Engineer: A lone tryptophan stands out in the target site, on a loop beside a stretch of strand. The target is a bacterial protein with an AraC-type arabinose-binding/dimerisation domain, and the binder is a nanobody, numbered sequentially along its chain.

Target sequence, possibly a single domain: MIKAYKLYTDATGNSKVVKGYVPDRQHLPAHQLEFKETPSPAAYDWHPAPCLQYVLTLSGQLEFTTSAAQVFLLKPGDVLLAADLTGAGHKWRLLDDTPWRRAYIRLHSLEDAGFIEDQEQDPL

Starting nanobody: QVQLQESGGGLVQPGGSLRLSCAASGSISRFASLGWYRQAPGKQRELVAAIFSLGETYYADSVKGRFTISRDNAKNTVYLQMNSLKPEDTAVYYCTAQYVNQLGPYWGQGTQVTVSS

A model of the two together, with the target as the first chain:
Amino acid sequence: MIKAYKLYTDATGNSKVVKGYVPDRQHLPAHQLEFKETPSPAAYDWHPAPCLQYVLTLSGQLEFTTSAAQVFLLKPGDVLLAADLTGAGHKWRLLDDTPWRRAYIRLHSLEDAGFIEDQEQDPL
Amino acid sequence: QVQLQESGGGLVQPGGSLRLSCAASGSISRFASLGWYRQAPGKQRELVAAIFSLGETYYADSVKGRFTISRDNAKNTVYLQMNSLKPEDTAVYYCTAQYVNQLGPYWGQGTQVTVSS
Repeated sequence: MIKAYKLYTDATGNSKVVKGYVPDRQHLPAHQLEFKETPSPAAYDWHPAPCLQYVLTLSGQLEFTTSAAQVFLLKPGDVLLAADLTGAGHKWRLLDDTPWRRAYIRLHSLEDAGFIEDQEQDPL
Repeated sequence: QVQLQESGGGLVQPGGSLRLSCAASGSISRFASLGWYRQAPGKQRELVAAIFSLGETYYADSVKGRFTISRDNAKNTVYLQMNSLKPEDTAVYYCTAQYVNQLGPYWGQGTQVTVSS
């Protein structure tokens, strides 16, 4: 099981994040791969996810904030499923001097993601 | 375990003001976000306002320009100043606090705000 986060838009239009997993050795259908680099310092204000995609962080530490006032960190090796396609979305800022290097993997549908929500969402 | 207790709710006429307070049982300085949610009858809880650890604020569109969130770390208290109140602001208001990577907040018990002539 590979630890992952999922951003989604709830029924009130707010972006929320949940913890979960992607199964080991599962084949997932995907559409497009993009590698991207953003140098420090960097931040990006409120926006929804531009498309349904996995974001694999290769370098940099980021603080993400959702429009439901949740705050979480993405670190190297973290997996994010970005599915908050509507509403105010989320924002992020780069916390360290290392560029945010990541891979985007675009999906056709949420069913393709293989994401399994963790039943226990307790903090810390 | 943090306990949150709201106060300052009540009945107010349209156009009136109320100030809600939320007293925490411990330090609020380590939370990544502090906030106010509200739940009107028959509706889901919705975020009204939040204040983050570096002082940035967030407001729902329906309250921008009318509501102000603030914090006093020395008193372990979060405030919501509500001005120009409308009947649609009628709800139970809940104080919230969350650590970094805490996906569900700590919740207060709630305080009723009723805006009616």

Analyst: That tryptophan is the target's Trp46, and the stretch runs from Thr65 to Leu73, turning at Ser67 and Ala68. All structures and outcomes here come from prediction, so real binding may differ.

Engineer: What does A50F do in the binder's CDR2?

Analyst: It is predicted to bind much worse. Ala50 only grazes the target's Ala69, and with phenylalanine the complex has no reliable arrangement. There may be too little room for a ring.

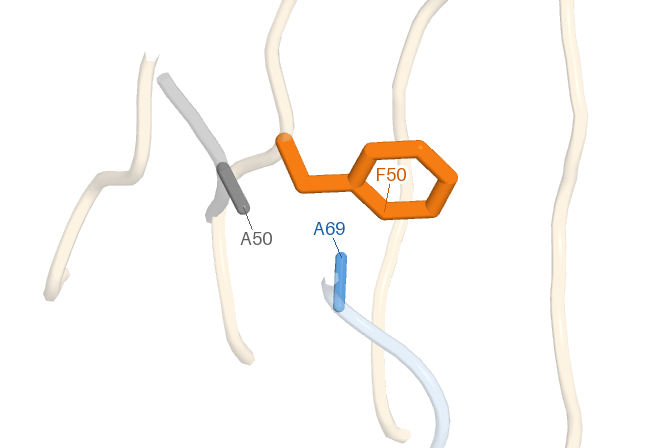
A50F beside the target's Ala69, with the old side chain gray, the new one orange and target residues blue. Only one of the repeated predictions is pictured each time, with dashes for its possible hydrogen bonds; the text follows the consensus of the predictions, so the two can differ.

Engineer: And Y99D, in CDR3?

Analyst: The mutant scores far below the starting design. Tyr99 hardly reaches the target's Val71, so its contacts don't explain why the docking becomes uncertain. The ring may support the loop itself.

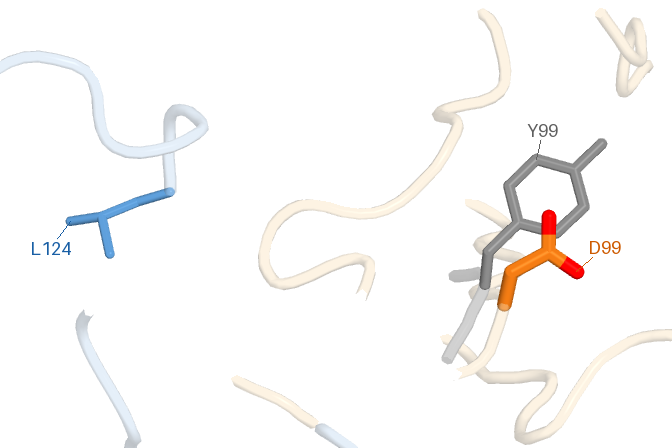
Y99D with the target's Leu124.

Engineer: How about Y99F+N101P?

Analyst: The predicted effect is strongly negative, with no dependable pose. The binder's Asn101 pairs backbone to backbone with the target's Val71, lies against Phe72 and hydrogen-bonds to the Leu73 backbone. Proline lacks a backbone NH and could disrupt that pairing, though Tyr99 loses its hydroxyl at the same time.

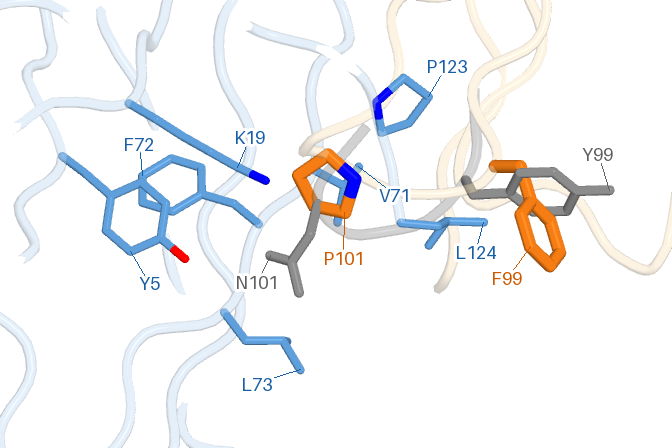
Y99F+N101P laid onto the earlier pose, near the target's Val71, Phe72 and Leu73.

Engineer: What happens with A32G+V100D?

Analyst: This pair also scores far lower and cannot be placed with confidence. Ala32 in CDR1 rests on the target's Val71, and Val100 in CDR3 on Leu73. Glycine removes a methyl group and aspartate brings charge to a greasy surface, so either could be responsible.

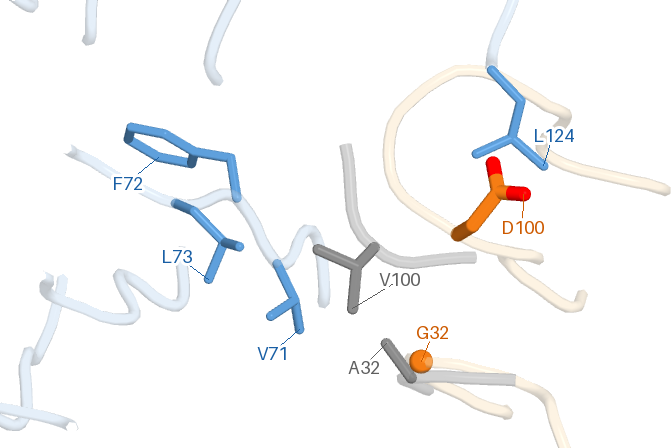
A32G+V100D overlaid on the earlier pose, with the target's Val71, Phe72 and Leu73.

Engineer: Where does S33T in CDR1 land?

Analyst: Far below the starting design. Ser33 hydrogen-bonds to the backbone of the target's Ala69. Threonine keeps a hydroxyl, yet no clear binding mode emerges, which suggests its extra methyl does not fit.

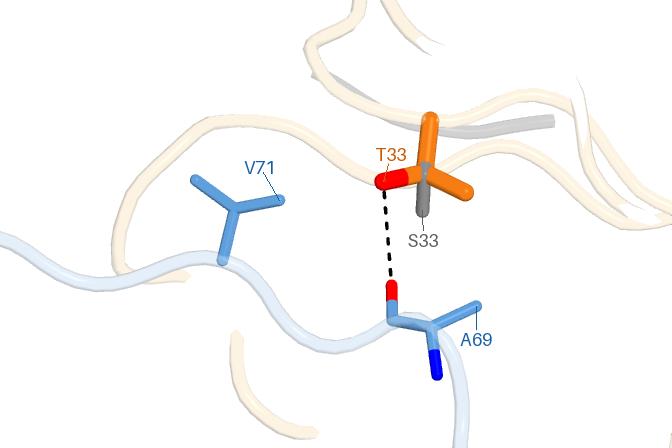
S33T next to the target's Ala69 and Val71.

Engineer: What about L54Y+L103T?

Analyst: It is predicted to bind worse. In CDR2, Tyr54 settles against the target's Arg93, which leucine only brushes. In CDR3, Thr103 keeps leucine's contact with Lys19 and its backbone bond to Gln70, and adds packing and a hydrogen bond at Gln121, but gives up Val17 and Val18. The binder's Tyr58 also leaves Ser67. Lost hydrophobic cover may outweigh the gains, but neither mutation is seen alone.

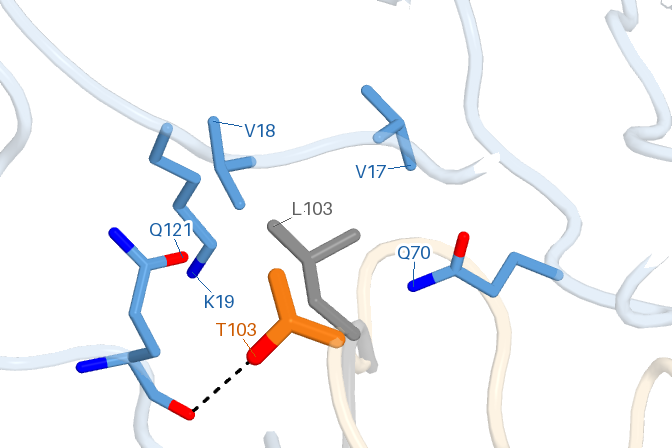
L103T among the target's Val17, Val18, Lys19, Gln70 and Gln121.

Engineer: And Q102E in CDR3?

Analyst: The predicted effect is large and negative. Gln102 leans on the target's Pro123, while the glutamate mutant finds no trustworthy pose. The shapes are similar, so charge may be the trouble, perhaps because the target's Asp122 is close.

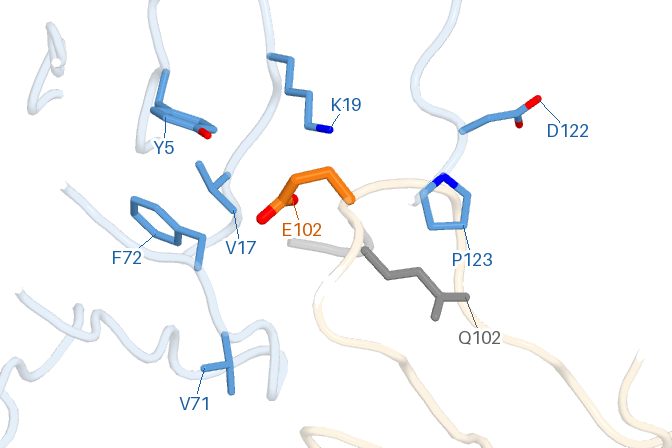
Q102E laid onto the earlier pose, near the target's Lys19, Asp122 and Pro123.

Engineer: How does S33R+G104S fare?

Analyst: It scores far below the starting design, and its placement is unresolved. Arginine replaces the small serine bonded to the target's Ala69, whereas Gly104 in CDR3 has no consistent contact. Crowding at 33 would match the threonine result, although G104S may contribute.

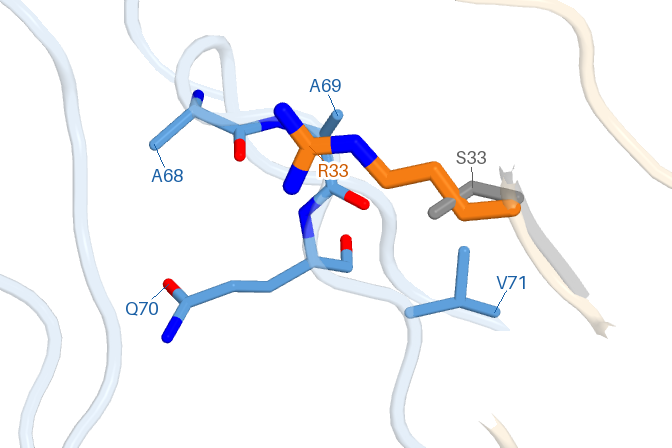
S33R superposed on the earlier pose, beside the target's Ala68 to Val71.

Engineer: What does E56G do in CDR2?

Analyst: Predicted binding is much worse. Glu56 forms a salt bridge with the target's Lys91, while also sitting near the like-charged Asp45. Glycine removes both interactions and no firm pose remains, suggesting that the bridge matters more than the repulsion.

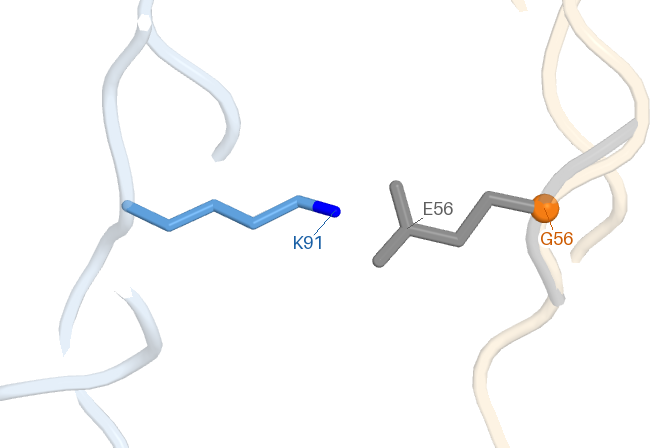
E56G laid onto the earlier pose, with the target's Lys91.

Engineer: And Q98Y in CDR3?

Analyst: It is predicted to bind better and becomes the running best. Gln98 merely skims the target's Ala68, Ala69 and Gln70. Tyrosine packs against Ala69 and Gln70 and hydrogen-bonds to the Ala68 backbone. A ring with a polar tip seems well suited to small residues that leave their backbone accessible.

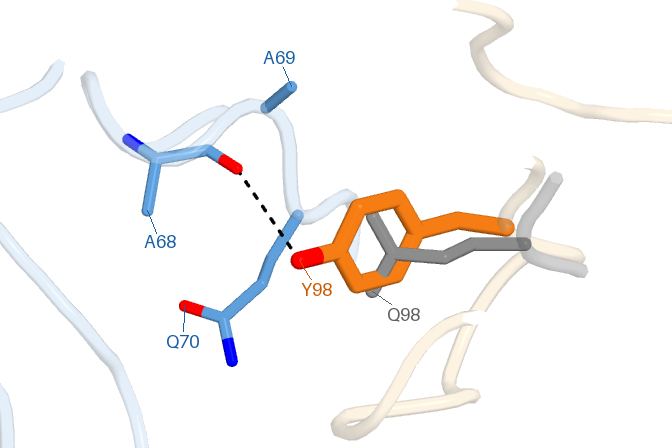
Q98Y with the target's Ala68, Ala69 and Gln70.

Engineer: What does E56D do on top of that?

Analyst: The predicted effect is positive, so the running best now carries Q98Y+E56D. The shorter aspartate keeps the Lys91 salt bridge without the close approach to Asp45. CDR2 also appears to seat more snugly: the binder's Phe52 gains contact with Trp46, Leu54 with Arg93, and Tyr58 with Ala88.

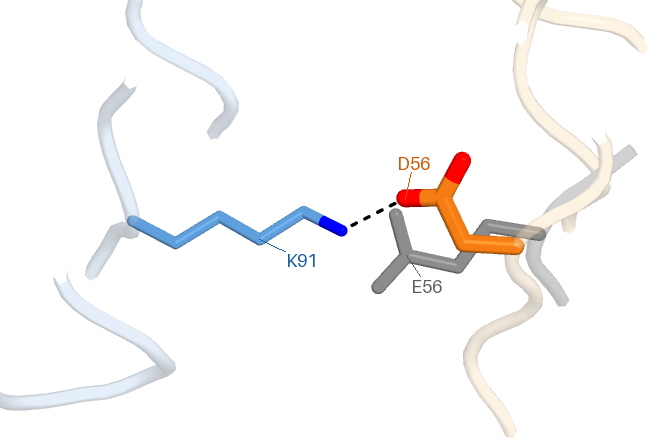
E56D with the target's Lys91.

Engineer: How does Y58D, also in CDR2, compare?

Analyst: It scores far below the running best. Tyr58 spans the target's Trp46, Ser67 and Ala88, but aspartate reaches only Trp46. The binder shifts, and its Tyr98 loses the bond to Ala68. The broad ring probably helps hold the whole orientation.

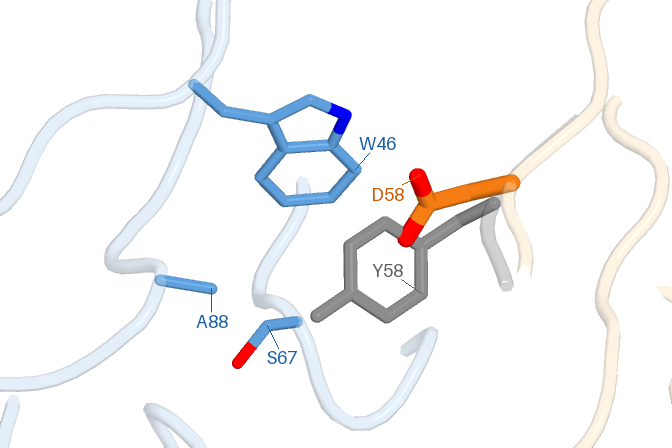
Y58D with the target's Trp46, Ser67 and Ala88.

Engineer: What about F52Y+Y98L?

Analyst: That mutant is predicted to bind much worse, with no convincing pose. Phe52 nestles among the target's Trp46, Thr65, Ala69 and Val71, where an added hydroxyl might be hard to accommodate. Leucine at 98 cannot make tyrosine's side-chain bond to Ala68. The two effects can't be separated.

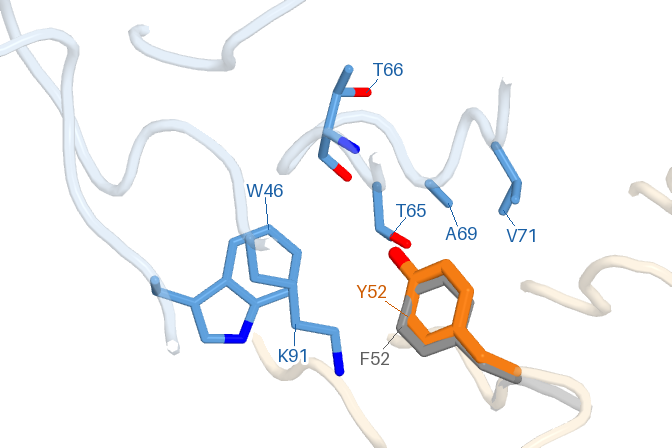
F52Y laid onto the earlier pose, near the target's Trp46, Thr65, Ala69 and Val71.

Engineer: And D56N?

Analyst: The predicted effect is strongly negative, and the docking turns uncertain. Asparagine is about the size of aspartate but cannot form a salt bridge with the target's Lys91. Taken with glycine, glutamate and aspartate, this points to a need for negative charge at 56.

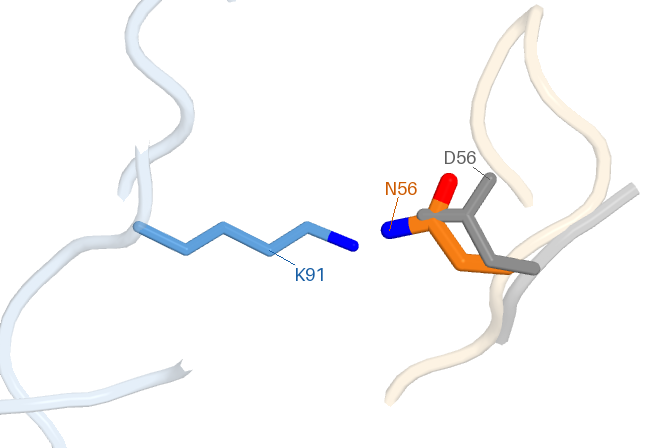
D56N overlaid on the earlier pose, with the target's Lys91.

Engineer: What happens with N101M?

Analyst: It scores far below the running best. Methionine keeps the backbone pairing with the target's Val71 and packs against Tyr5, Val17, Val18, Lys19 and Phe72, but loses asparagine's hydrogen bond to the Leu73 backbone. The added packing apparently cannot replace that polar anchor.

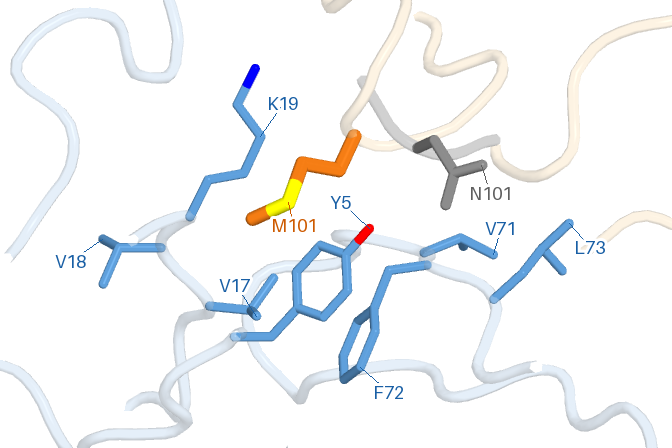
N101M among the target's Tyr5, Val17 to Lys19, and Val71 to Leu73.

Engineer: And V100T+L103I?

Analyst: The pair is predicted to bind better, and both mutations are kept. Thr100 stays on the target's Leu73 but lets go of Val71. Ile103 retains Val17, Lys19 and the backbone bond to Gln70, trades Val18 for Gln121, and adds a backbone bond to Asp122. The binder's Asn101 gains a backbone bond to Lys19, while Phe52 loses Trp46. A better-anchored CDR3 may explain the gain, though neither mutation can be credited alone.

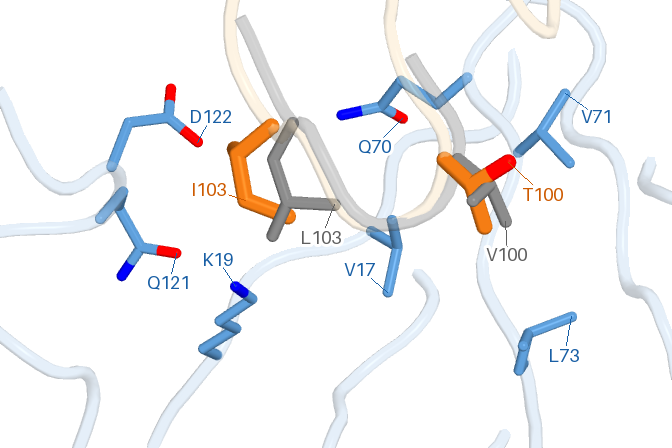
V100T+L103I with the target's Val17, Lys19, Gln70, Leu73, Gln121 and Asp122.

Engineer: Which design is best overall?

Analyst: The one with E56D+Q98Y+V100T+L103I. It is predicted to bind far better than the starting design, with a confidently modelled interface.

Its sequence: QVQLQESGGGLVQPGGSLRLSCAASGSISRFASLGWYRQAPGKQRELVAAIFSLGDTYYADSVKGRFTISRDNAKNTVYLQMNSLKPEDTAVYYCTAYYTNQIGPYWGQGTQVTVSS

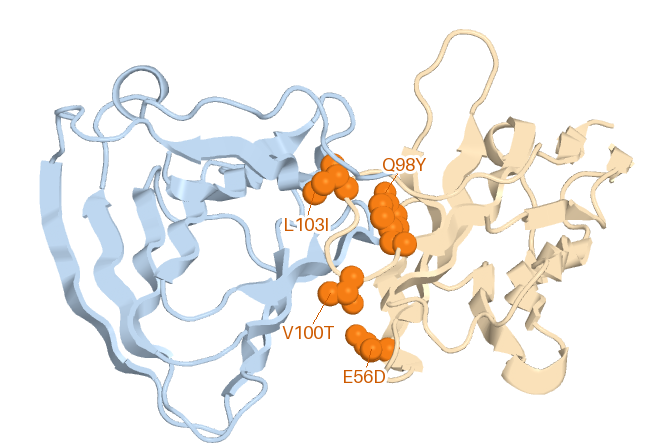
The final complex, with the target pale blue, the binder pale orange and side chains that differ from the start as orange spheres.

Engineer: So what does this target want from a binder?

Analyst: The predictions favor hydrogen bonds to the target's backbone between Ala68 and Leu73, made by the binder's Ser33, framework Tyr37, Tyr98 and Asn101. Around them, Ala32, Leu47 and Phe52 cover the small hydrophobic residues of that stretch. They also favor a short acid at 56 for the target's Lys91, and a broad ring at 58 across Trp46, Ser67 and Ala88. The best design pairs an uncharged, branched residue at 100, against Leu73, with a hydrophobic one at 103, against Val17 and Lys19.

They disfavor extra bulk at binder positions 33 and 50, acids at 58, 99 and 102, a neutral residue at 56, and trading the hydrogen bond of Asn101 for more packing.